Client: A tyrosine on one of the target's helices sits among the heavy-chain loops of my antibody Fv. The target is an AraC-type transcriptional regulator from Pseudomonadota.

Target sequence: SNAGSQPKLTEAVSLMEANIEEPLSTDDIAYYVGVSRRQLERLFKQYLGTVPSKYYLELRLNRARQLLQQTSKSIVQIGLACGFSSGPHFSSTYRNHFNITPREERAQRAQPG

Starting Fv: VH: QVQLVQSGAEVKKPGSSVKVSCKASGGTFDDPFFSWVRQAPGQGLEWMGWINPEYGVTNYAQKFQGRVIITADESSNTAYMELNSLKSEDTAVYYCAKSDPNGGGVSSFFLGMLFDIWGQGTMVTVSS VL: DIVLTQTPLSLPVSLGDQASISCRSSQSVIGFFGLNVVHWYLQKPGQSPKLLIYKISDRASGVPDRFSGSGSGTDFTLKISRVEAEDLGVYFCSQSDLIFDTTFGAGTKLELK

A model of the two together, with the target as the first chain:
């Protein structure tokens, strides 16, 4: 495993995971891990094939999916817990990413295989 | 449709090296990562490493660190895997593989490596 | 190191049977928020592996709905509701860490009795 060879990237991802409800800006993440914004963006491109903001959004959306599948929290509560300021924005962003709304996601949980 | 076409089978002596090529064709080359995976006869799959051809950045499985060199020529859409100091236990089929961003939905880079396009495999036999 | 343990290693079936294949990860979690994510591949005799199920439960393009995946934590399952001749072969689960170091299970051979 080469995960330890990229400590700034690991640190950035850990920081994102610790700040889901109130997401940090890319500039703040770079500052806290001790690199320039450009350096942070390069690390994400080189090792993850993406940019920090896209990675962070997907991380928050995947957390929301877990909560929809594993808890009875309301859709509004889940959106807030994942850093979305409005229910409609959460729902549209979720649908754009997963091709299913949060409500539909929850309904599929009631149909176990 | 993207296809991965690999170089032909090779027979090698212990202590020598082998270099296998993997050419991508037939579509856009959007996903940045190529991986190499091997399979000894009758055995399972063993990931060897990946390369991001745009940047030349590699990541190798610890078992192969120091013996494997993965390179790429972006202008020809070709990745290469070189394995040095060959032993009989290196006898295997060597596959290249990558994800197809149009086939899977969410990004493979976040949820782990996803291999939806595979080469046909290259048999490398190491015998004295 | 993470080890993926598949059971059974050999699964003899008759056509039309249900089949169930297990994949267990040896430790929590490389992925996000302490959760494992696994993918499943089918390798038919003489062929390269092909992606079957990704992200635990999502079917790859062209995969029939008789294939389903489920699981959470460290325990994951692939089910085939009615086995057809084209389903015979070896099934592998896989898992990756943050920077895509990847592990495969040893494989489960689905074969006729």
């Amino acid at each position: 495993s080469n995960a330890g060879s990229q400590p700034k990237l690991t640190e950035a991802v850990s920081l994102m995971e610790a700040n889901i409800e109130e997401p940090l800006s890319t500039d703040d993440i770079a500052y806290y891990v001790g690199v320039s914004r450009r350096q942070l963006e390069r690390l994400f491109k080189q090792y993850l094939g993406t940019v920090p903001s896209k990675y962070y959004l997907e991380l928050r959306l995947n957390r929301a999916r877990q909560l929809l599948q594993q808890t009875s929290k309301s859709i509004v509560q889940i959106g807030l817990a994942c850093g979305f300021s409005s229910g409609p924005h959460f729902s549209s962003t979720y649908r754009n990413h997963f091709n299913i709304t949060p409500r539909e996601e929850r309904a599929q949980r009631a149909q176990p295989g | 449709q993207v296809q991965l076409v690999q170089s032909g089978a090779e027979v090698k002596k212990p202590g020598s090296s082998v270099k296998v090529s993997c050419k991508a064709s037939g579509g856009t080359f959007d996903d940045p990562f190529f991986s190499w995976v091997r399979q000894a006869p009758g055995q399972g799959l063993e990931w060897m490493g990946w390369i991001n051809p745009e940047y030349g950045v590699t990541n190798y499985a610890q078992k192969f660190q120091g013996r494997v060199i993965i390179t790429a020529d972006e202008s020809s859409n070709t990745a290469y895997m070189e394995l040095n100091s060959l032993k009989s236990e290196d006898t295997a089929v060597y596959y290249c593989a990558k994800s197809d961003p149009n086939g899977g939905g969410v990004s493979s880079f976040f949820l782990g490596m996803l291999f939806d396009i595979w080469g046909q495999g290259t048999m490398v036999t190491v015998s004295s | 190191d993470i080890v993926l343990t598949q059971t059974p290693l050999s699964l003899p079936v008759s056509l039309g049977d249900q089949a169930s294949i297990s994949c267990r990860s040896s430790q929590s979690v490389i992925g996000f928020f302490g959760l494992n994510v696994v993918h499943w591949y089918l390798q038919k005799p003489g062929q390269s592996p092909k992606l079957l199920i990704y992200k635990i439960s999502d079917r790859a393009s062209g995969v029939p709905d008789r294939f389903s995946g489920s699981g959470s934590g460290t325990d994951f399952t692939l089910k085939i509701s009615r086995v057809e001749a084209e389903d015979l072969g070896v099934y592998f689960c896989s898992q990756s860490d943050l920077i895509f170091d990847t592990t495969f299970g040893a494989g489960t051979k689905l074969e006729l009795k």

What surrounds that tyrosine?

Consultant: It is Tyr47, met by H:Phe33, H:Trp50 and H:Val57. H: and L: mark the binder's heavy and light chains, target residues have no prefix, and numbering is sequential along each chain. Elsewhere, CDR-H3 lies against Tyr55, CDR-L1 reaches Glu17, and CDR-L3 covers Leu48 and the target's N-terminus. All structures and binding outcomes here are computed predictions, not measurements.

Client: H:Phe110 touches Tyr55, Leu59 and Asn62, L:Ile99 touches Asn2 and Ala3, and L:Phe100 touches Leu48. Does H:F110A/L:I99L/L:F100L sacrifice binding strength?

Consultant: No, predicted strength improves, and this mutant becomes the reference. In a shifted pose, H:Ala110 meets Tyr55 and Glu58, L:Leu99 reaches Tyr47, and L:Leu100 keeps Leu48. H:Phe109 leaves Thr50 and Tyr55, but H:Leu111 gains Asn62 and L:Asp58 forms a salt bridge with Arg65. Removing bulk may let the loops settle, though no replacement can take sole credit.

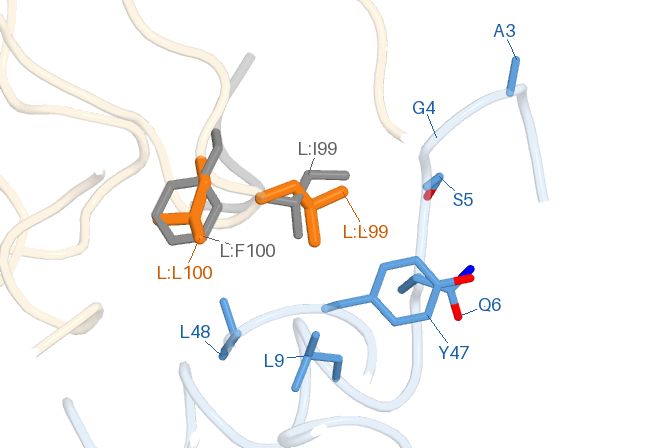
L:I99L/L:F100L near Tyr47 and Leu48, with old side chains gray, new ones orange and target residues blue. These views use one predicted model apiece and draw its polar contacts as dashes; only those that persist from model to model count as bonds in the text.

Client: L:Gly34 grazes Asn62, L:Leu35 grazes Tyr55, and L:Leu98 rests on Thr10 and Val13. Assess whether L:G34H/L:L35V/L:L98S damages binding.

Consultant: It does; predicted binding suffers badly. L:His34 contacts Arg63 and makes a backbone hydrogen bond to Gln66, L:Val35 meets Asn62, and the L:Ser98 backbone bonds to Tyr55. These gains may not repay the loss of hydrophobic cover over Val13.

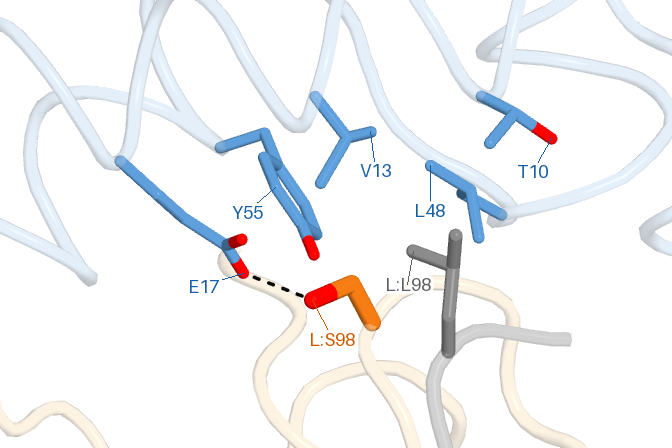
L:L98S with Thr10, Val13 and Tyr55.

Client: H:Trp50 and L:Leu99 lie against Tyr47, and H:Ala110 against Tyr55 and Glu58. Is H:W50Y/H:A110P/L:L99F a gain-of-affinity mutant?

Consultant: No, it reduces predicted affinity. H:Tyr50 only brushes Tyr47, H:Pro110 keeps just Glu58, and L:Phe99 turns to Ala3, Gln6 and Leu9. Light-chain packing on Thr10, Glu17 and Leu48 is also lost. A looser enclosure of Tyr47 plausibly contributes.

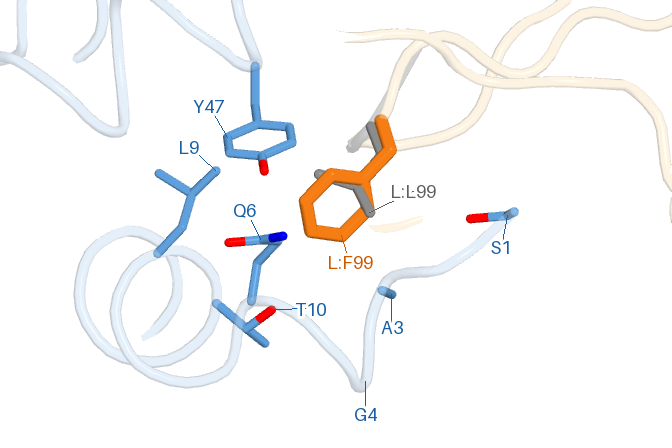
L:L99F with Ala3, Gln6, Leu9 and Tyr47.

Client: H:Ser108 hydrogen-bonds to Glu58, the L:Phe33 backbone bonds to Glu17, and L:Asp58 pairs with Arg65. Will H:S108D/L:F33N/L:D58R let the binder engage more strongly?

Consultant: No, far less strongly in the prediction. H:Asp108 has no lasting contact, L:Asn33 skims Tyr55, Leu59 and Asn62, and L:Arg58 sits near Arg65. Repulsion is a likely cause, since two replacements take on the charge of their former partners.

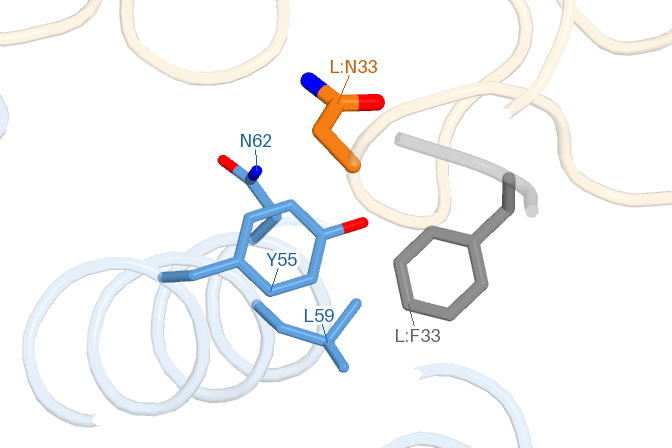
L:F33N near Tyr55, Leu59 and Asn62, with the reference laid onto the new pose.

Client: L:Phe32 covers Val13 and Glu17, L:Ser57 grazes Arg65, and L:Leu98 covers Thr10 and Val13. Hypothetically, would L:F32E/L:S57A/L:L98S make binding worse or better?

Consultant: Much worse, as modelled. The pose moves, L:Glu32 and L:Ala57 find no stable partner, and L:Ser98 again bonds to Tyr55 through its backbone. Both hydrophobic side chains on Val13 are gone, and Glu17 may repel the new glutamate.

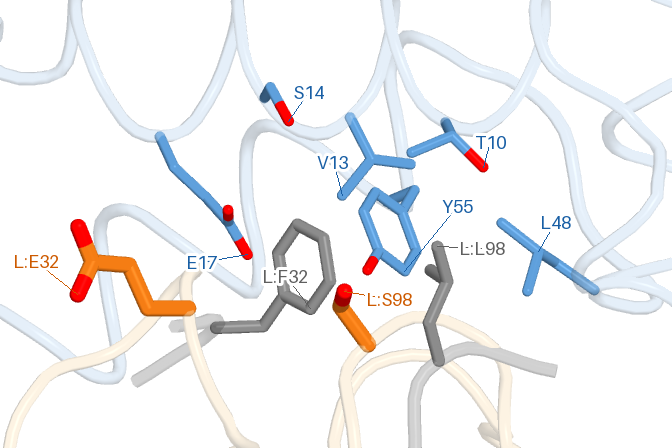
L:F32E/L:L98S with Val13, Glu17 and Tyr55.

Client: H:Phe33 sits on Leu48 and Gly49, H:Ala110 on Tyr55 and Glu58, and L:Phe33 bonds to Glu17. Does H:F33Y/H:A110P/L:F33Y cost us anything?

Consultant: Yes, a great deal of predicted binding is lost. In a shifted pose, H:Tyr33 bonds to the Tyr47 backbone and H:Pro110 disengages. L:Tyr33 makes backbone hydrogen bonds to Tyr55 and Asn62, lies against Tyr55 and bonds to Glu58. H:Asn52 loses its bond to Lys45, so disturbed heavy-chain contacts may outweigh those gains.

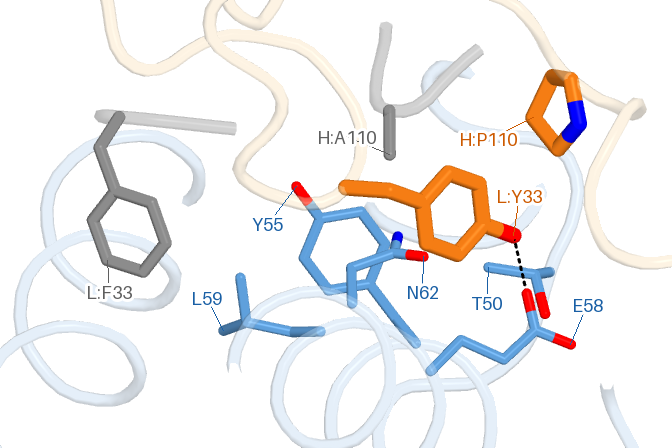
L:F33Y/H:A110P near Tyr55, Glu58 and Asn62, with the reference laid onto the new pose.

Client: L:Gly31 brushes Glu17, L:Phe33 bonds to it, and L:Asp58 pairs with Arg65. Does L:G31T/L:F33Y/L:D58E sacrifice binding strength?

Consultant: Yes, predicted strength is sacrificed. L:Thr31 still brushes Glu17 and L:Glu58 keeps the salt bridge, but L:Tyr33 only skims Glu17, Arg63 and Gln66. Losing the backbone bond with nothing in exchange may explain the decline.

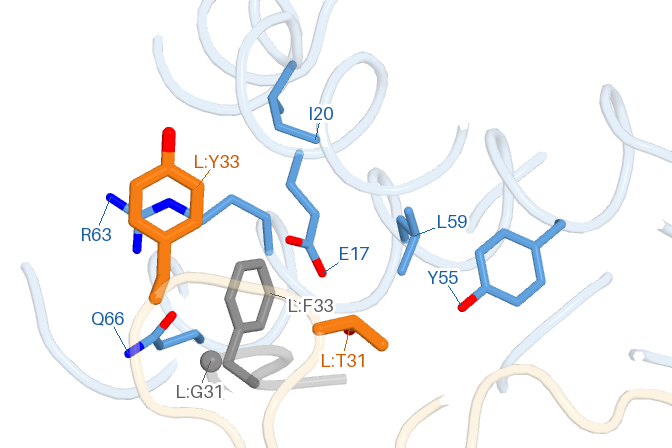
L:G31T/L:F33Y near Glu17, Arg63 and Gln66, with the reference laid onto the new pose.

Client: H:Phe33 contacts Leu48 and Gly49, H:Trp50 contacts Tyr47, and H:Leu111 contacts Asn62. Assess whether H:F33N/H:W50Y/H:L111T damages binding.

Consultant: It does; predicted binding suffers severely. No reliable pose emerges, so the new contacts are unknown. All three side chains shrink, which probably removes useful nonpolar surface.

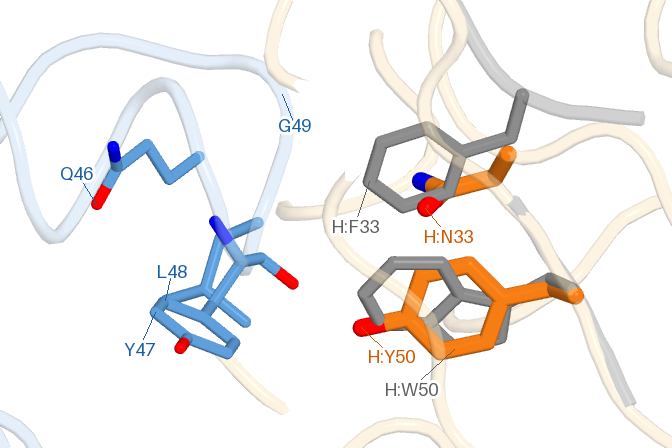
H:F33N/H:W50Y near Tyr47, Leu48 and Gly49, with the mutant laid onto the reference pose.

Client: H:Trp50 touches Tyr47, H:Val57 touches Gln46 and Tyr47, and L:Asp58 pairs with Arg65. Is H:W50V/H:V57T/L:D58P a gain in affinity?

Consultant: No, it sharply reduces computed affinity. H:Thr57 keeps Tyr47, but H:Val50 loses it and L:Pro58 hardly reaches Arg65. Valine seems too short to stand in for the tryptophan ring, and proline cannot form the salt bridge.

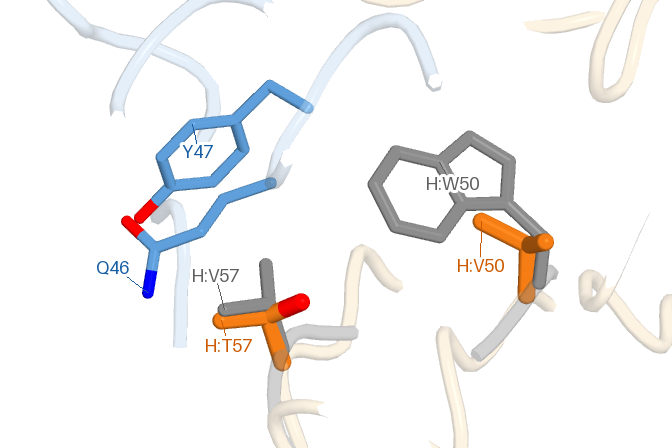
H:W50V/H:V57T with Gln46 and Tyr47.

Client: H:Pro32 grazes Gly49, L:Phe32 covers Val13 and Glu17, and L:Leu99 meets Tyr47. Will H:P32A/L:F32I/L:L99A engage the target more strongly?

Consultant: No, it is expected to engage less strongly. H:Ala32 has no persistent contact, L:Ile32 only skims Val13, Ser14 and Glu17, and L:Ala99 meets Ala3 instead of Tyr47. The smaller side chains probably fill the interface less well.

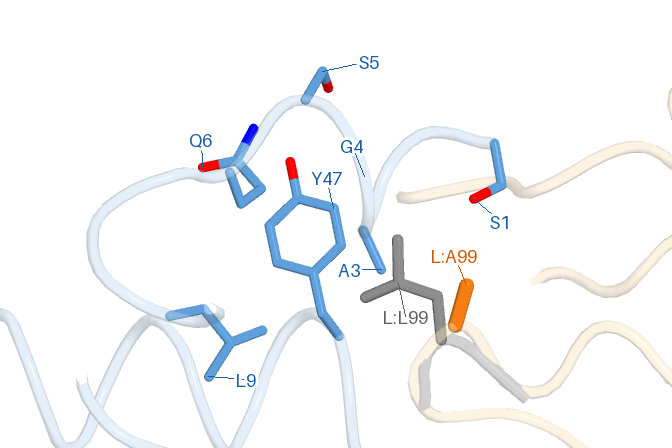
L:L99A with Ala3 and Tyr47.

Client: H:Asn52 hydrogen-bonds to the backbone of Lys45 and Gln46, H:Asn59 has no stable partner, and H:Leu111 touches Asn62. Would H:N52D/H:N59E/H:L111T make binding worse or better?

Consultant: Far worse, by prediction, with no dependable pose to inspect. Asparagine's amide can donate hydrogen bonds to backbone carbonyls whereas aspartate's carboxylate cannot, which may be part of the cause.

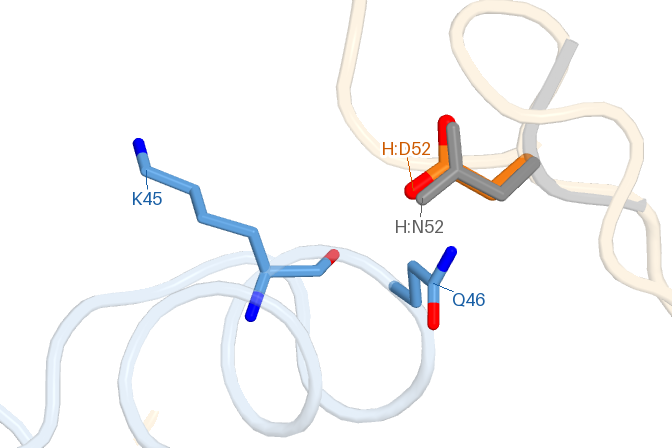
H:N52D beside Lys45 and Gln46, with the mutant laid onto the reference pose.

Client: H:Val57 rests on Gln46 and Tyr47, L:Phe32 on Val13 and Glu17, and L:Leu100 on Leu48. Does H:V57I/L:F32L/L:L100W cost us anything?

Consultant: Yes, predicted binding is lost. H:Ile57 and L:Trp100 keep the same partners, L:Leu32 gives up Val13 but adds a backbone bond to Glu17, and Asn2 gains contacts. These changes do not clearly explain the loss.

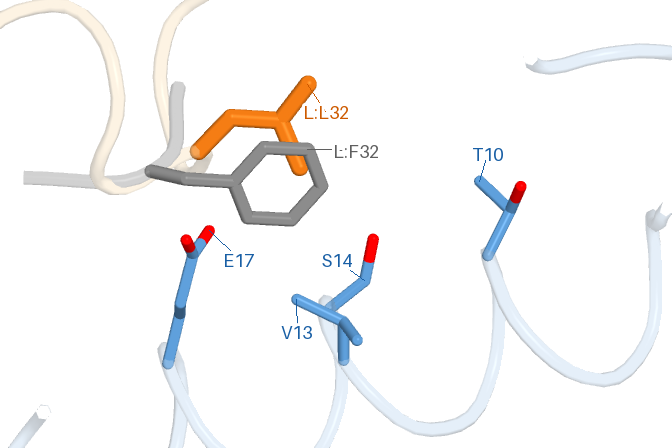
L:F32L with Val13 and Glu17.

Client: H:Asn52 bonds to the backbone of Lys45 and Gln46, and H:Tyr55 lies against both. Does H:N52Q/H:Y55T/H:L111N sacrifice binding strength?

Consultant: Yes, modelled strength falls steeply, and the pose is too uncertain to assign contacts. Glutamine may place its amide too far out, while threonine lacks the ring's broad surface. Every mutant replacing H:Leu111 fares similarly, so that leucine may matter too.

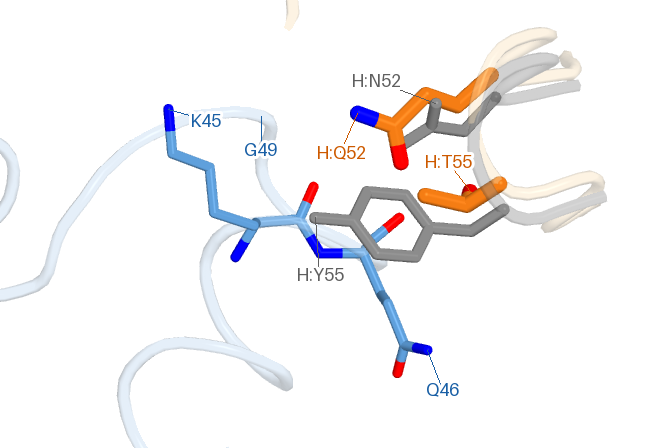
H:N52Q/H:Y55T beside Lys45 and Gln46, with the mutant laid onto the reference pose.

Client: H:Phe33 covers Leu48 and Gly49, L:Phe33 bonds to Glu17, and L:Leu99 touches Tyr47. Assess whether H:F33W/L:F33Q/L:L99N damages binding.

Consultant: It does; computed binding suffers greatly, and the binder cannot be placed reliably. Tyrosine, asparagine and tryptophan at H:33 all accompany large losses, suggesting a close fit for phenylalanine, although none appears alone.

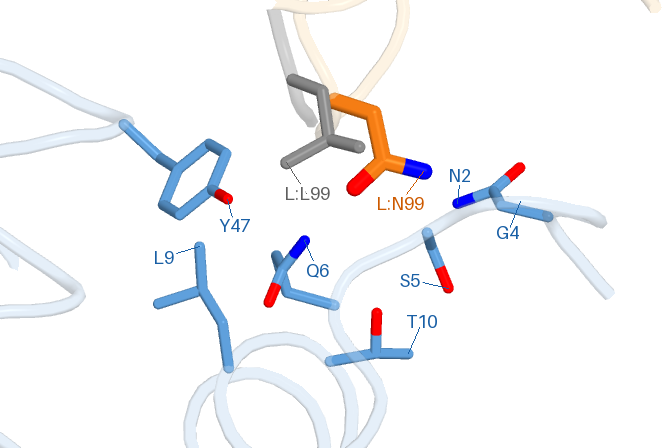
L:L99N with Gln6, Leu9 and Tyr47.

Client: H:Ser107 and the framework residue L:Tyr54 have no lasting contacts, while L:Phe33 bonds to Glu17. Is H:S107E/L:F33H/L:Y54H a gain-of-affinity mutant?

Consultant: No, it reduces predicted affinity. H:Glu107 gains a salt bridge with Lys54, L:His33 keeps the backbone bond, and L:His54 stays off the target. The contacts leave this result unexplained.

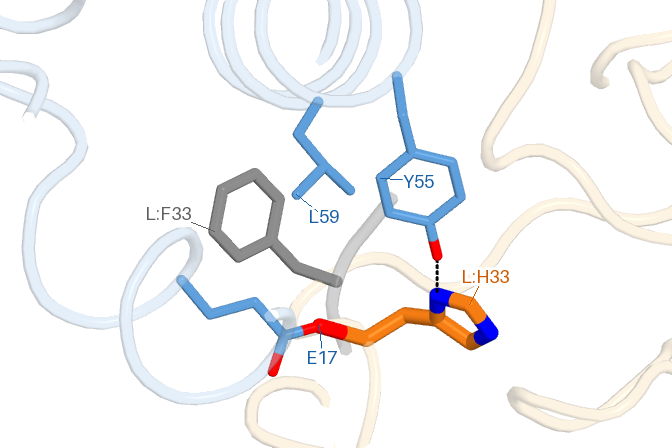
L:F33H near Glu17, Tyr55 and Leu59, with the reference laid onto the new pose.

Client: H:Gly112 has no stable contact, L:Phe33 bonds to Glu17, and L:Leu100 touches Leu48. Will H:G112L/L:F33V/L:L100F let the binder engage more strongly?

Consultant: Yes, more strongly in the prediction, and this becomes the reference. The pose shifts, and L:Val33 lies against Tyr55 and Glu58, with backbone bonds to Tyr55 and Asn62. L:Phe32 leaves Glu17 for Leu48 and Tyr55, L:Phe100 keeps Leu48, and H:Leu112 has no steady partner. H:Ala110 loses Tyr55 and H:Leu111 loses Asn62. Reseating CDR-L1 may help, but L:Tyr33 makes the same backbone bonds in a much poorer mutant, so those alone are not enough.

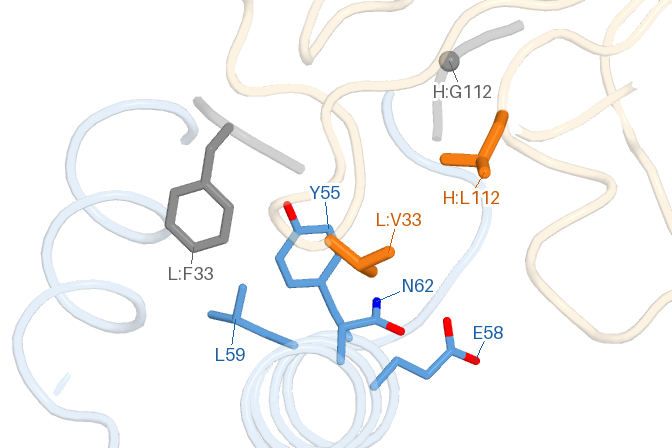
L:F33V/H:G112L with Tyr55, Glu58 and Asn62, the previous reference laid onto the new pose.

Client: Which design is best overall?

Consultant: That one, which is predicted to bind far better than the start. It carries H:F110A/H:G112L/L:F33V/L:I99L, with L:Phe100 restored.

Final Fv: VH: QVQLVQSGAEVKKPGSSVKVSCKASGGTFDDPFFSWVRQAPGQGLEWMGWINPEYGVTNYAQKFQGRVIITADESSNTAYMELNSLKSEDTAVYYCAKSDPNGGGVSSFALLMLFDIWGQGTMVTVSS VL: DIVLTQTPLSLPVSLGDQASISCRSSQSVIGFVGLNVVHWYLQKPGQSPKLLIYKISDRASGVPDRFSGSGSGTDFTLKISRVEAEDLGVYFCSQSDLLFDTTFGAGTKLELK

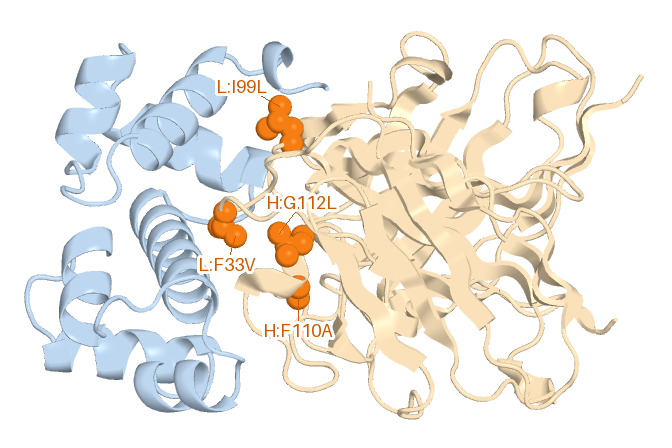
The whole final complex, target pale blue and binder pale orange, with side chains that differ from the start as orange spheres.

Client: What does this target want from a binder?

Consultant: The predictions favor aromatic and aliphatic cover from Lys45 to Gly49, supplied by H:Phe33, H:Trp50, H:Tyr55 and H:Val57, with the short amide of H:Asn52 bonding to the target backbone. They also favor hydrophobic light-chain residues: L:Phe32, L:Leu98 and L:Phe100 around Leu48, a compact L:Val33 against Tyr55, and L:Leu99 by the N-terminus. Polar contacts complete the site, with H:Ser108 at Glu58 and H:Asn59, L:Asp97 and L:Asp101 around Ser1 and Asn2.

They disfavor shrinking H:Trp50 or L:Phe32, replacing H:Phe33 or H:Asn52, proline at H:110, polar residues at L:98 or H:111, and like charges facing Glu58 or Arg65. Because the replacements come in groups, each preference is an inference. Throughout, a new hydrogen bond or salt bridge is no guarantee of better predicted binding.